# Designing a nanobody against diaminobutyrate--2-oxoglutarate aminotransferase

The target is diaminobutyrate--2-oxoglutarate aminotransferase from a Planctomycetota bacterium.

Target sequence: MRLRGACLRLPVTEPTSLIESIFWDCLGHKHYTRLEGGAAEPEYFPADTAASRPARIVYRQNFIASAFHEVAHWCIAGAQRRKQADFGYWYEGDGRDQQAQGRFLQVEVRPQAVESFFHAAWGSTFHPSLDNLHGPAGDVRAFAQAIADERQRLQRQCLPPRAAIFAQALANAPQGDSKP

Starting nanobody, numbered sequentially along the chain: QVQLVETGGGLVQTGGSLRLSCKASGRISSIHRMGWFRQAPGKERDFVAKIVVLVGITTYADSVKGRFTISRDNASNMVYLLMNNLKPEDTAVYYCAAQRPRESENELRPEYDYWGQGTQVTVSS

Structure prediction before any mutation:
């Protein structure tokens, strides 16, 4: 039964649909890049200008955290990096040895600090991601602290430019503001 | 259980300034966002400004941009609204509000969970 009034502009069926629209409006249009869900694994596809296809930031299923994680990596990636397909270092497989885990932690602190801004701006809870490791895992608390320290550094100095735009757009989204 | 108490309202002439304060107490670790709303007599409550507590990102209604500034002092759990260049149409009861984090990814339009009792701001011509 459909009980919605004819004058309503709704509904937005999923939060990720709204997040994808926010991304397009604030960044995607300018950078010719779309944020898309529904994949089993995240992936980045560069633009195909000959086919008039935008680049695609593909996140896992309908998970908000996956969308923010991929956008955070995209915001840090340089222009040359964004011309390449990326299935690699964003998504190193499970079973990392201790040395690979150390490098993962070093390269993941800044993207996850940026991701934490997106969660804060949106109103969701950030959880550090270490993923399934079969070798020695790093101290989750130490990793979480490193992310928090980097977040504070970014607050003092500034987010990467694209991340600042997206975080502001997320914070601006209507969340009960138009009518109390 | 969060309690919000506003102070700083009063009477001011057009062009003047006021600073509103909102003190949060209770389970303040559950506050994600704080904001100011206002309600003139006979009108609906309108959004004024909000701040994301953890990271300090601010958002303003168009009618107050450039005139009003929201800020937060983490040490005192205070949120402020500095109102400059006040106009008669700014006359209203001003409410502080606070929002919990979303508990579900399907919460597209979470409401503010906690409200203060309000403080009157009157701008005389």
């Amino acid at each position: 039964m459909r009980l919605r009034g004819a004058c309503l502009r709704l509904p937005v069926t999923e939060p990720t649909s709204l997040i994808e629209s926010i991304f397009w409006d604030c960044l995607g249009h300018k950078h010719y890049t779309r944020l898309e869900g529904g994949a089993a694994e995240p992936e980045y596809f560069p633009a195909d200008t000959a086919a008039s296809r935008p680049a695609r930031i593909v996140y896992r299923q309908n998970f908000i955290a996956s969308a923010f994680h991929e956008v955070a990596h995209w915001c840090i990636a340089g222009a040359q990096r964004r011309k390449q397909a990326d299935f690699g270092y964003w998504y190193e497989g499970d079973g990392r040895d201790q040395q690979a885990q150390g490098r993962f932690l070093q390269v993941e602190v800044r993207p996850q600090a940026v991701e934490s801004f997106f969660h804060a701006a949106w109103g969701s809870t950030f959880h550090p991601s270490l993923d399934n490791l079969h070798g020695p895992a790093g101290d989750v608390r130490a990793f979480a602290q490193a992310i928090a320290d980097e977040r504070q550094r970014l607050q003092r100095q500034c987010l990467p430019p694209r991340a600042a735009i997206f975080a502001q757009a997320l914070a601006n989204a209507p969340q009960g503001d138009s009518k109390p | 259980q969060v309690q919000l108490v506003e102070t700083g309202g009063g009477l001011v002439q057009t062009g003047g300034s006021l600073r509103l304060s909102c003190k949060a107490s209770g389970r303040i670790s559950s506050i994600h966002r704080m904001g100011w709303f206002r309600q003139a007599p006979g009108k609906e409550r309108d959004f004024v400004a909000k701040i994301v507590v953890l990271v300090g990102i601010t958002t303003y209604a168009d009618s107050v941009k450039g005139r009003f500034t929201i800020s937060r002092d983490n040490a005192s759990n205070m949120v402020y609204l500095l109102m400059n260049n006040l106009k008669p149409e700014d006359t209203a009861v001003y409410y502080c509000a606070a929002q919990r984090p979303r508990e579900s990814e399907n919460e597209l339009r979470p409401e503010y969970d906690y409200w203060g009792q309000g403080t009157q701001v009157t701008v005389s011509s």

All structures and binding outcomes here are computed predictions, and none comes from an experiment.

## 1. R33F, I57L and P101R

In the starting binder, our first reference, R33 in CDR1 hydrogen-bonds to the backbone of target A121. I57 in CDR2 rests against target A167, Q168 and A171, while P101 in CDR3 grazes G123 and T125.

Computed for these substitutions: tighter binding to the target. All three enter the reference.

F33 lies against target A171 and Q175, L57 keeps A167 and A171, and R101 remains peripheral. Burying an aromatic ring may be worth more than the lost hydrogen bond, but no substitution can be credited individually.

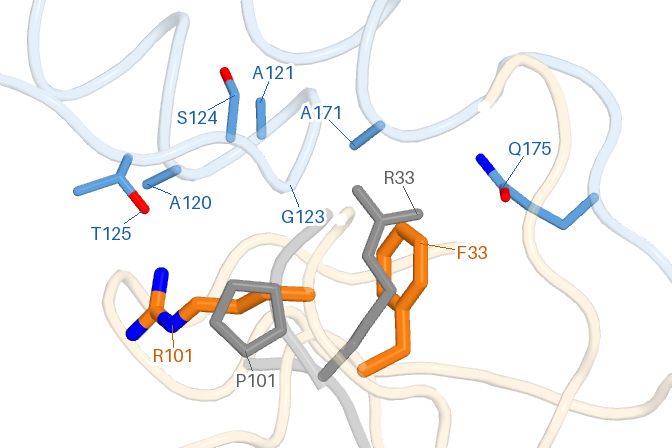
R33F and P101R near target A121, G123, T125, A171 and Q175, with old side chains gray, new ones orange and target residues blue. In every panel, a dashed line is a polar contact in that particular model; only those that persist from model to model count as bonds in the text.

## 2. K50S

Binder K50, in CDR2, donates a hydrogen bond to the backbone of target A171.

With K50S, the binder is predicted to bind much less tightly, so lysine stays.

S50 finds no lasting partner, and the binder shifts on the target. Serine is probably too short to reach the carbonyl that lysine engages.

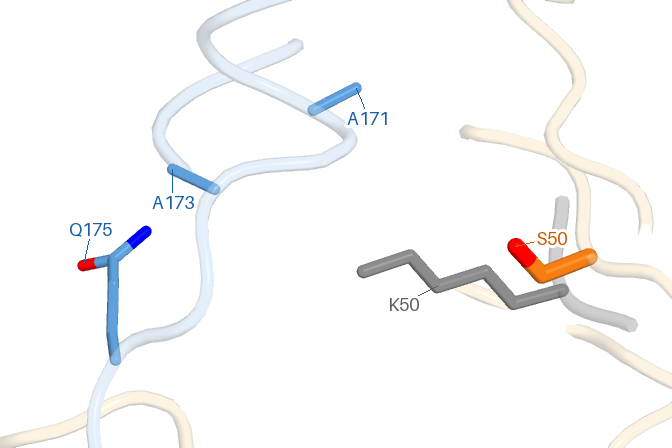
K50S beside target A171, A173 and Q175.

## 3. K50L

Leucine now replaces the same lysine, the binder's link to the backbone of target A171.

Predicted binding after K50L is far worse than that of the reference, which is kept.

L50 only brushes target A171 and Q175, and binder V55 loses its backbone hydrogen bond to Q155. New contacts with target A120 and S178 do not compensate. Serine lacks reach and leucine lacks a donor, suggesting that this position needs both.

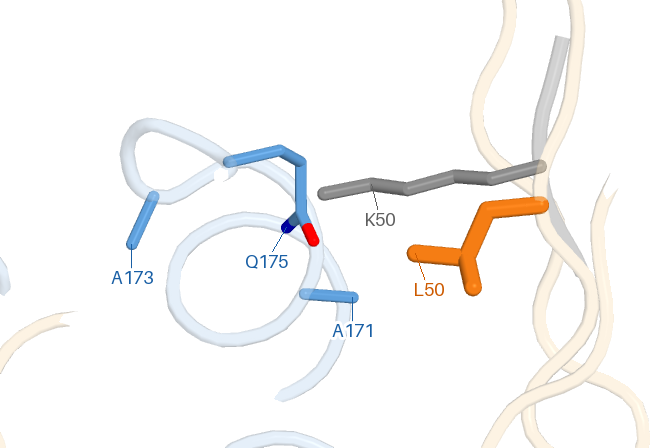
K50L beside target A171, A173 and Q175.

## 4. E105P

Binder E105, in CDR3, makes only glancing contact with target P15, N62 and I64.

Computed for E105P: tighter binding. Proline is carried forward.

P105 sits against target I64 and S124, and its backbone hydrogen-bonds to W122. Its neighbor N106 gains contact with I64 and a hydrogen bond to the backbone of N62. Proline plausibly stiffens the loop in a useful shape, and its nonpolar ring suits I64 better than a carboxylate does.

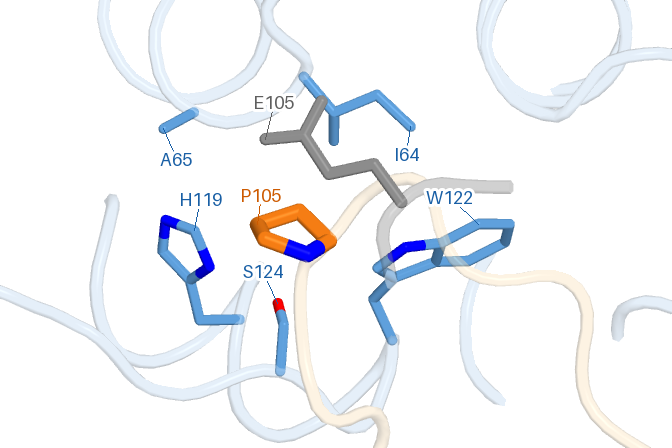
E105P near target I64, W122 and S124, with the old binder laid onto the new pose.

## 5. L57H

Binder L57 lies along a target helix, touching A167, Q168 and A171.

With L57H, modelled binding is much weaker, and the reference keeps leucine.

H57 trades target A167 for N172. Binder T58 loses its backbone hydrogen bond to Q168, and V55 loses contact with F117. The rigid ring may fit poorly against the helix and unsettle neighboring CDR2 residues.

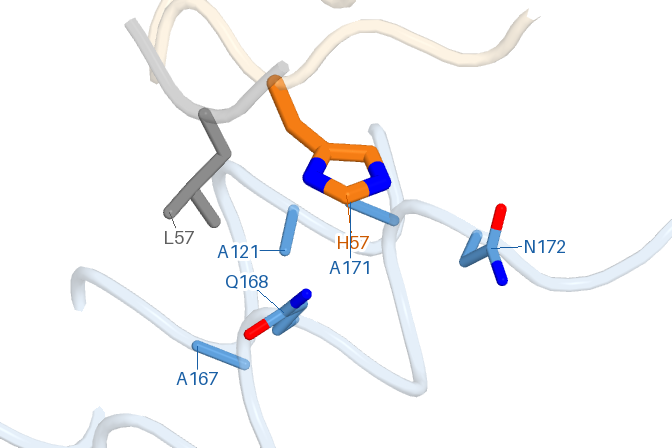
L57H beside target A167, Q168, A171 and N172.

## 6. E111D

Binder E111, in CDR3, skims target Q175 and G176.

Predicted binding after E111D is on par with that of the reference, and the substitution is not adopted.

D111 skims the same residues. Shortening a peripheral side chain while keeping its charge apparently matters little.

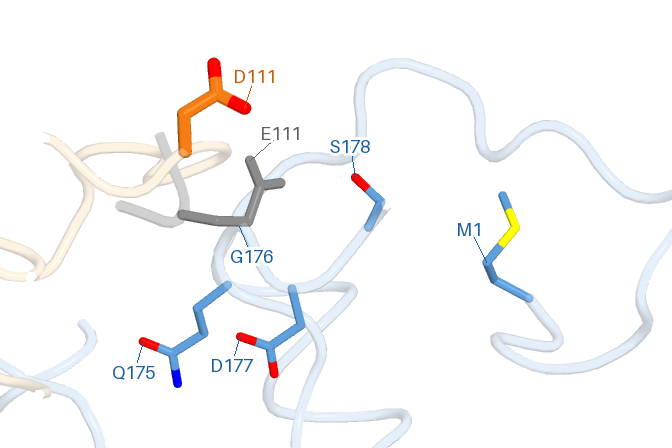
E111D near target Q175, G176 and D177.

## 7. R101H and R102Y

In CDR3, R101 lightly touches target G123 and T125. R102 lies against target W122 and G123 and hydrogen-bonds to Q175 and the W122 backbone, while its own backbone pairs with that of G123.

Computed for this pair: far weaker binding. Both arginines stay.

H101 and Y102 make only faint contact, and binder P105 and N106 lose their hydrogen bonds to target W122 and N62. Tyrosine cannot reproduce arginine's flexible reach and multiple donors, so R102Y is the likelier cause, though it is not tested alone.

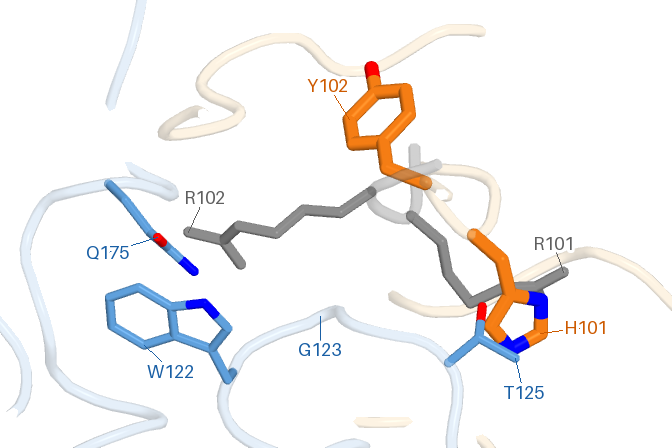
R102Y and R101H near target W122, G123, T125 and Q175.

## 8. V52L

Binder V52, in CDR2, sits against target A121.

With V52L, the binder is expected to bind much less tightly. Valine remains.

L52 retains A121 and adds target A171, so the contacts do not explain the decline. Perhaps the longer side chain crowds a space that valine already fills.

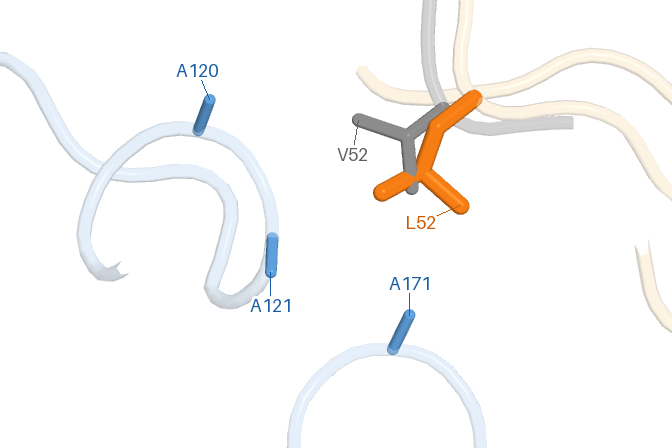
V52L among target A120, A121 and A171.

## 9. V55I

Binder V55, in CDR2, touches target F117 and A120, and its backbone hydrogen-bonds to Q155.

Predicted binding after V55I is better than that of the reference, and isoleucine is adopted.

I55 keeps F117 and A120 and extends to A121, although the Q155 bond is absent from this model. Isoleucine preserves valine's branching while adding a carbon, which probably fills this hydrophobic patch more completely.

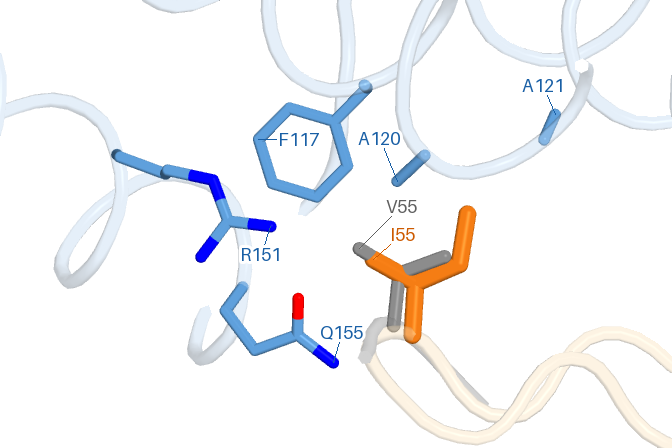
V55I beside target F117, A120, A121 and Q155.

## 10. L54H, P105Y and P110L

Binder L54, in CDR2, contacts target A120. In CDR3, P105 rests on target I64 and S124 and bonds through its backbone to W122, while P110 pairs backbone to backbone with G176.

Computed for these substitutions: much weaker binding. None is kept.

All three new residues make only marginal contact, and framework F37 and F47 lose touch with target D177. Removing two prolines may loosen CDR3, but the histidine could also contribute.

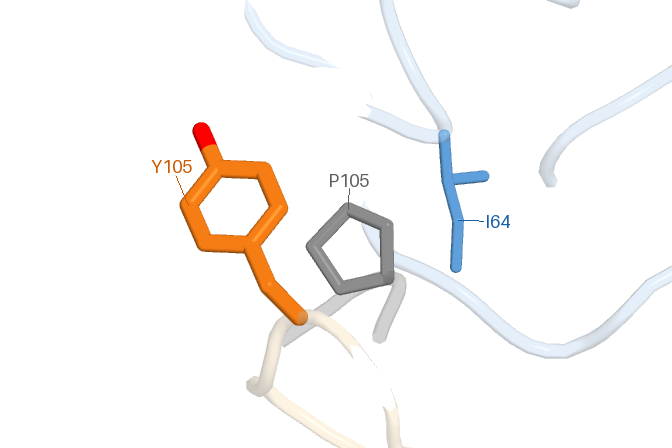
P105Y beside target I64, with the old binder laid onto the new pose.

## 11. H32A and Y112W

Binder H32, in CDR1, lies against target A121, W122 and G123 and hydrogen-bonds to the backbones of A120 and G123. Y112, in CDR3, contacts target G176 and D177 and hydrogen-bonds to the latter.

With H32A and Y112W, the binder is predicted to bind more tightly. Both join the reference.

A32 touches only G123, and W112 has no persistent target contact. Meanwhile, binder F33 gains A121 and G123, and V52 gains A120. A smaller residue at 32 may let these neighbors settle closer, but the two substitutions are not separated, and the local contacts alone do not explain the gain.

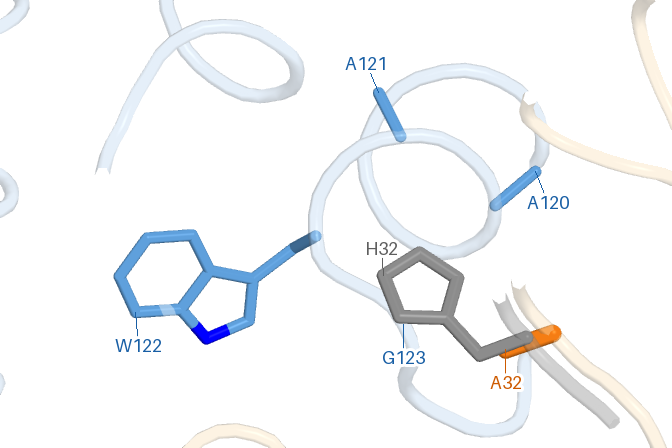
H32A beside target A120, A121, W122 and G123.

## 12. L57N

Binder L57 still rests on target A167, Q168 and A171.

Modelled binding after L57N matches that of the reference, which retains leucine.

N57 hydrogen-bonds to Q168, perhaps offsetting the lost nonpolar contact. Since asparagine is tolerated, polarity alone cannot explain the histidine result, and shape seems the better explanation.

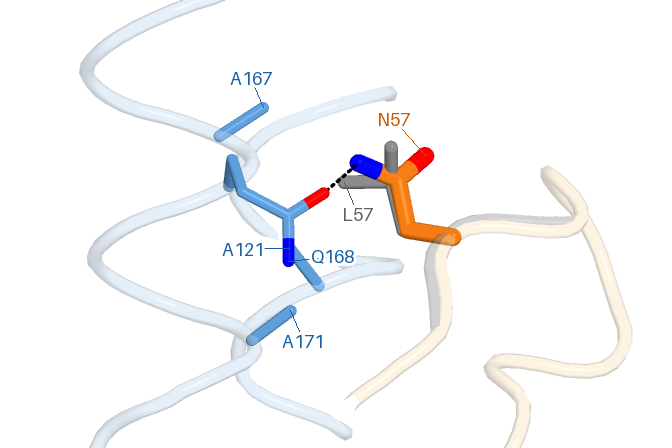
L57N beside target A167, Q168 and A171.

## 13. L108Y

Binder L108, in CDR3, touches target P15.

Computed for L108Y: essentially unaltered binding. Leucine stays.

Y108 keeps P15 and reaches target L18 and W122, but binder R102 loses its contact with W122 and hydrogen bonds to the W122 and G123 backbones. The gains and losses may cancel.

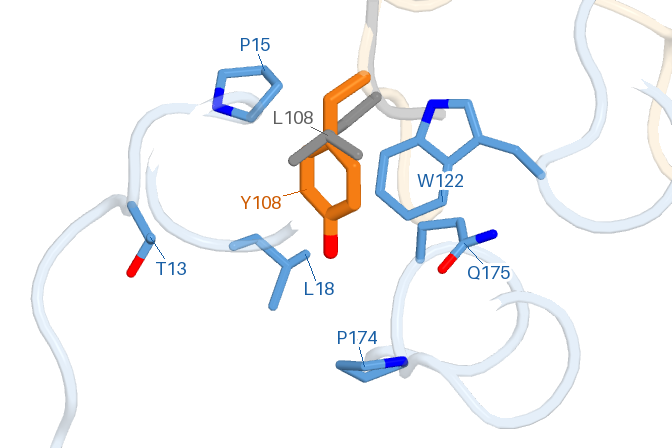
L108Y near target P15, L18 and W122.

## 14. R100S

Binder R100, in CDR3, comes only fleetingly near target G123.

With R100S, the binder is predicted to bind about as tightly, and the reference is unchanged.

S100 is similarly detached. Unlike R102, this arginine seems to contribute little through its side chain.

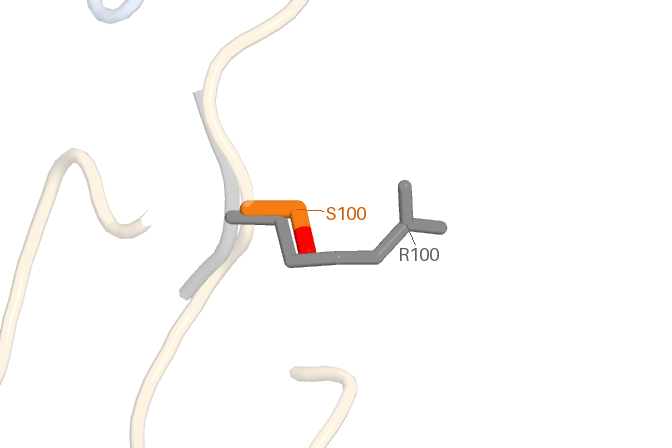
R100S, with no target residue close enough to be drawn.

## 15. L57D and T59E

Binder L57 contacts target A167, Q168 and A171. Nearby in CDR2, T59 touches target N172 and hydrogen-bonds to it and to the A171 backbone.

Predicted binding after L57D and T59E is far worse than that of the reference. Neither is kept.

The variant cannot be placed reliably on the target, so its contacts are unknown. Burying two carboxylates against an uncharged surface is probably costly, and glutamate lacks threonine's hydroxyl donor. Either substitution could be responsible.

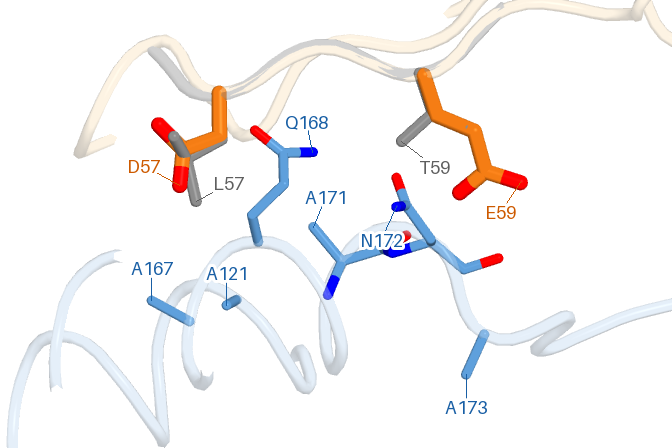
L57D and T59E near target A167, Q168, A171 and N172, with the variant laid onto the earlier design's pose.

## What the predictions favor

The best design is the one from step 11, carrying H32A, R33F, V55I, I57L, P101R, E105P and Y112W. Its predicted binding is far better than that of the starting nanobody, and its interface is modelled with confidence.

Final sequence: QVQLVETGGGLVQTGGSLRLSCKASGRISSIAFMGWFRQAPGKERDFVAKIVVLIGLTTYADSVKGRFTISRDNASNMVYLLMNNLKPEDTAVYYCAAQRRRESPNELRPEWDYWGQGTQVTVSS

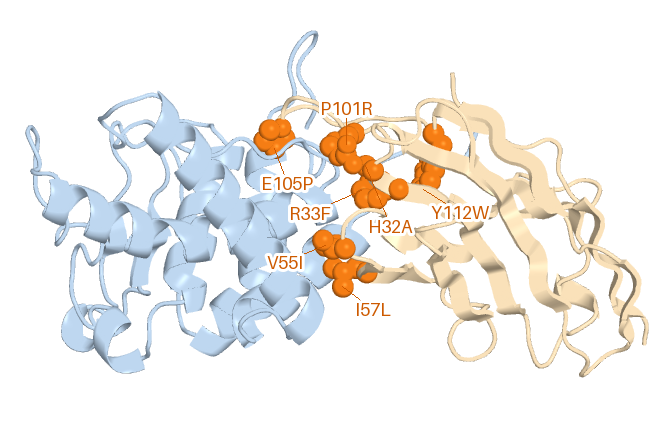
The final complex, with the target pale blue, the binder pale orange and side chains that differ from the start as orange spheres.

The predictions favor closely fitted nonpolar side chains over target F117, A120 and A121: valine at binder position 52, leucine at 54 and isoleucine at 55. Phenylalanine at 33 and alanine at 32 lie alongside, though each is supported only in combination with other substitutions.

Along the target helix from A167 to N172, the models favor lysine at binder position 50 to reach the A171 backbone, leucine or asparagine at 57, and threonine retained at 59. In CDR3, they favor keeping R102 to hydrogen-bond with target W122, G123 and Q175, and a proline at 105 against I64, with N106 bonding to the target backbone nearby. Binder positions 100, 108 and 111 tolerate the replacements tried.

The predictions argue against a short or nonpolar residue at 50, leucine at 52, histidine at 57, and paired acids at 57 and 59. They also disfavor the combined changes that remove R102 or the prolines at 105 and 110.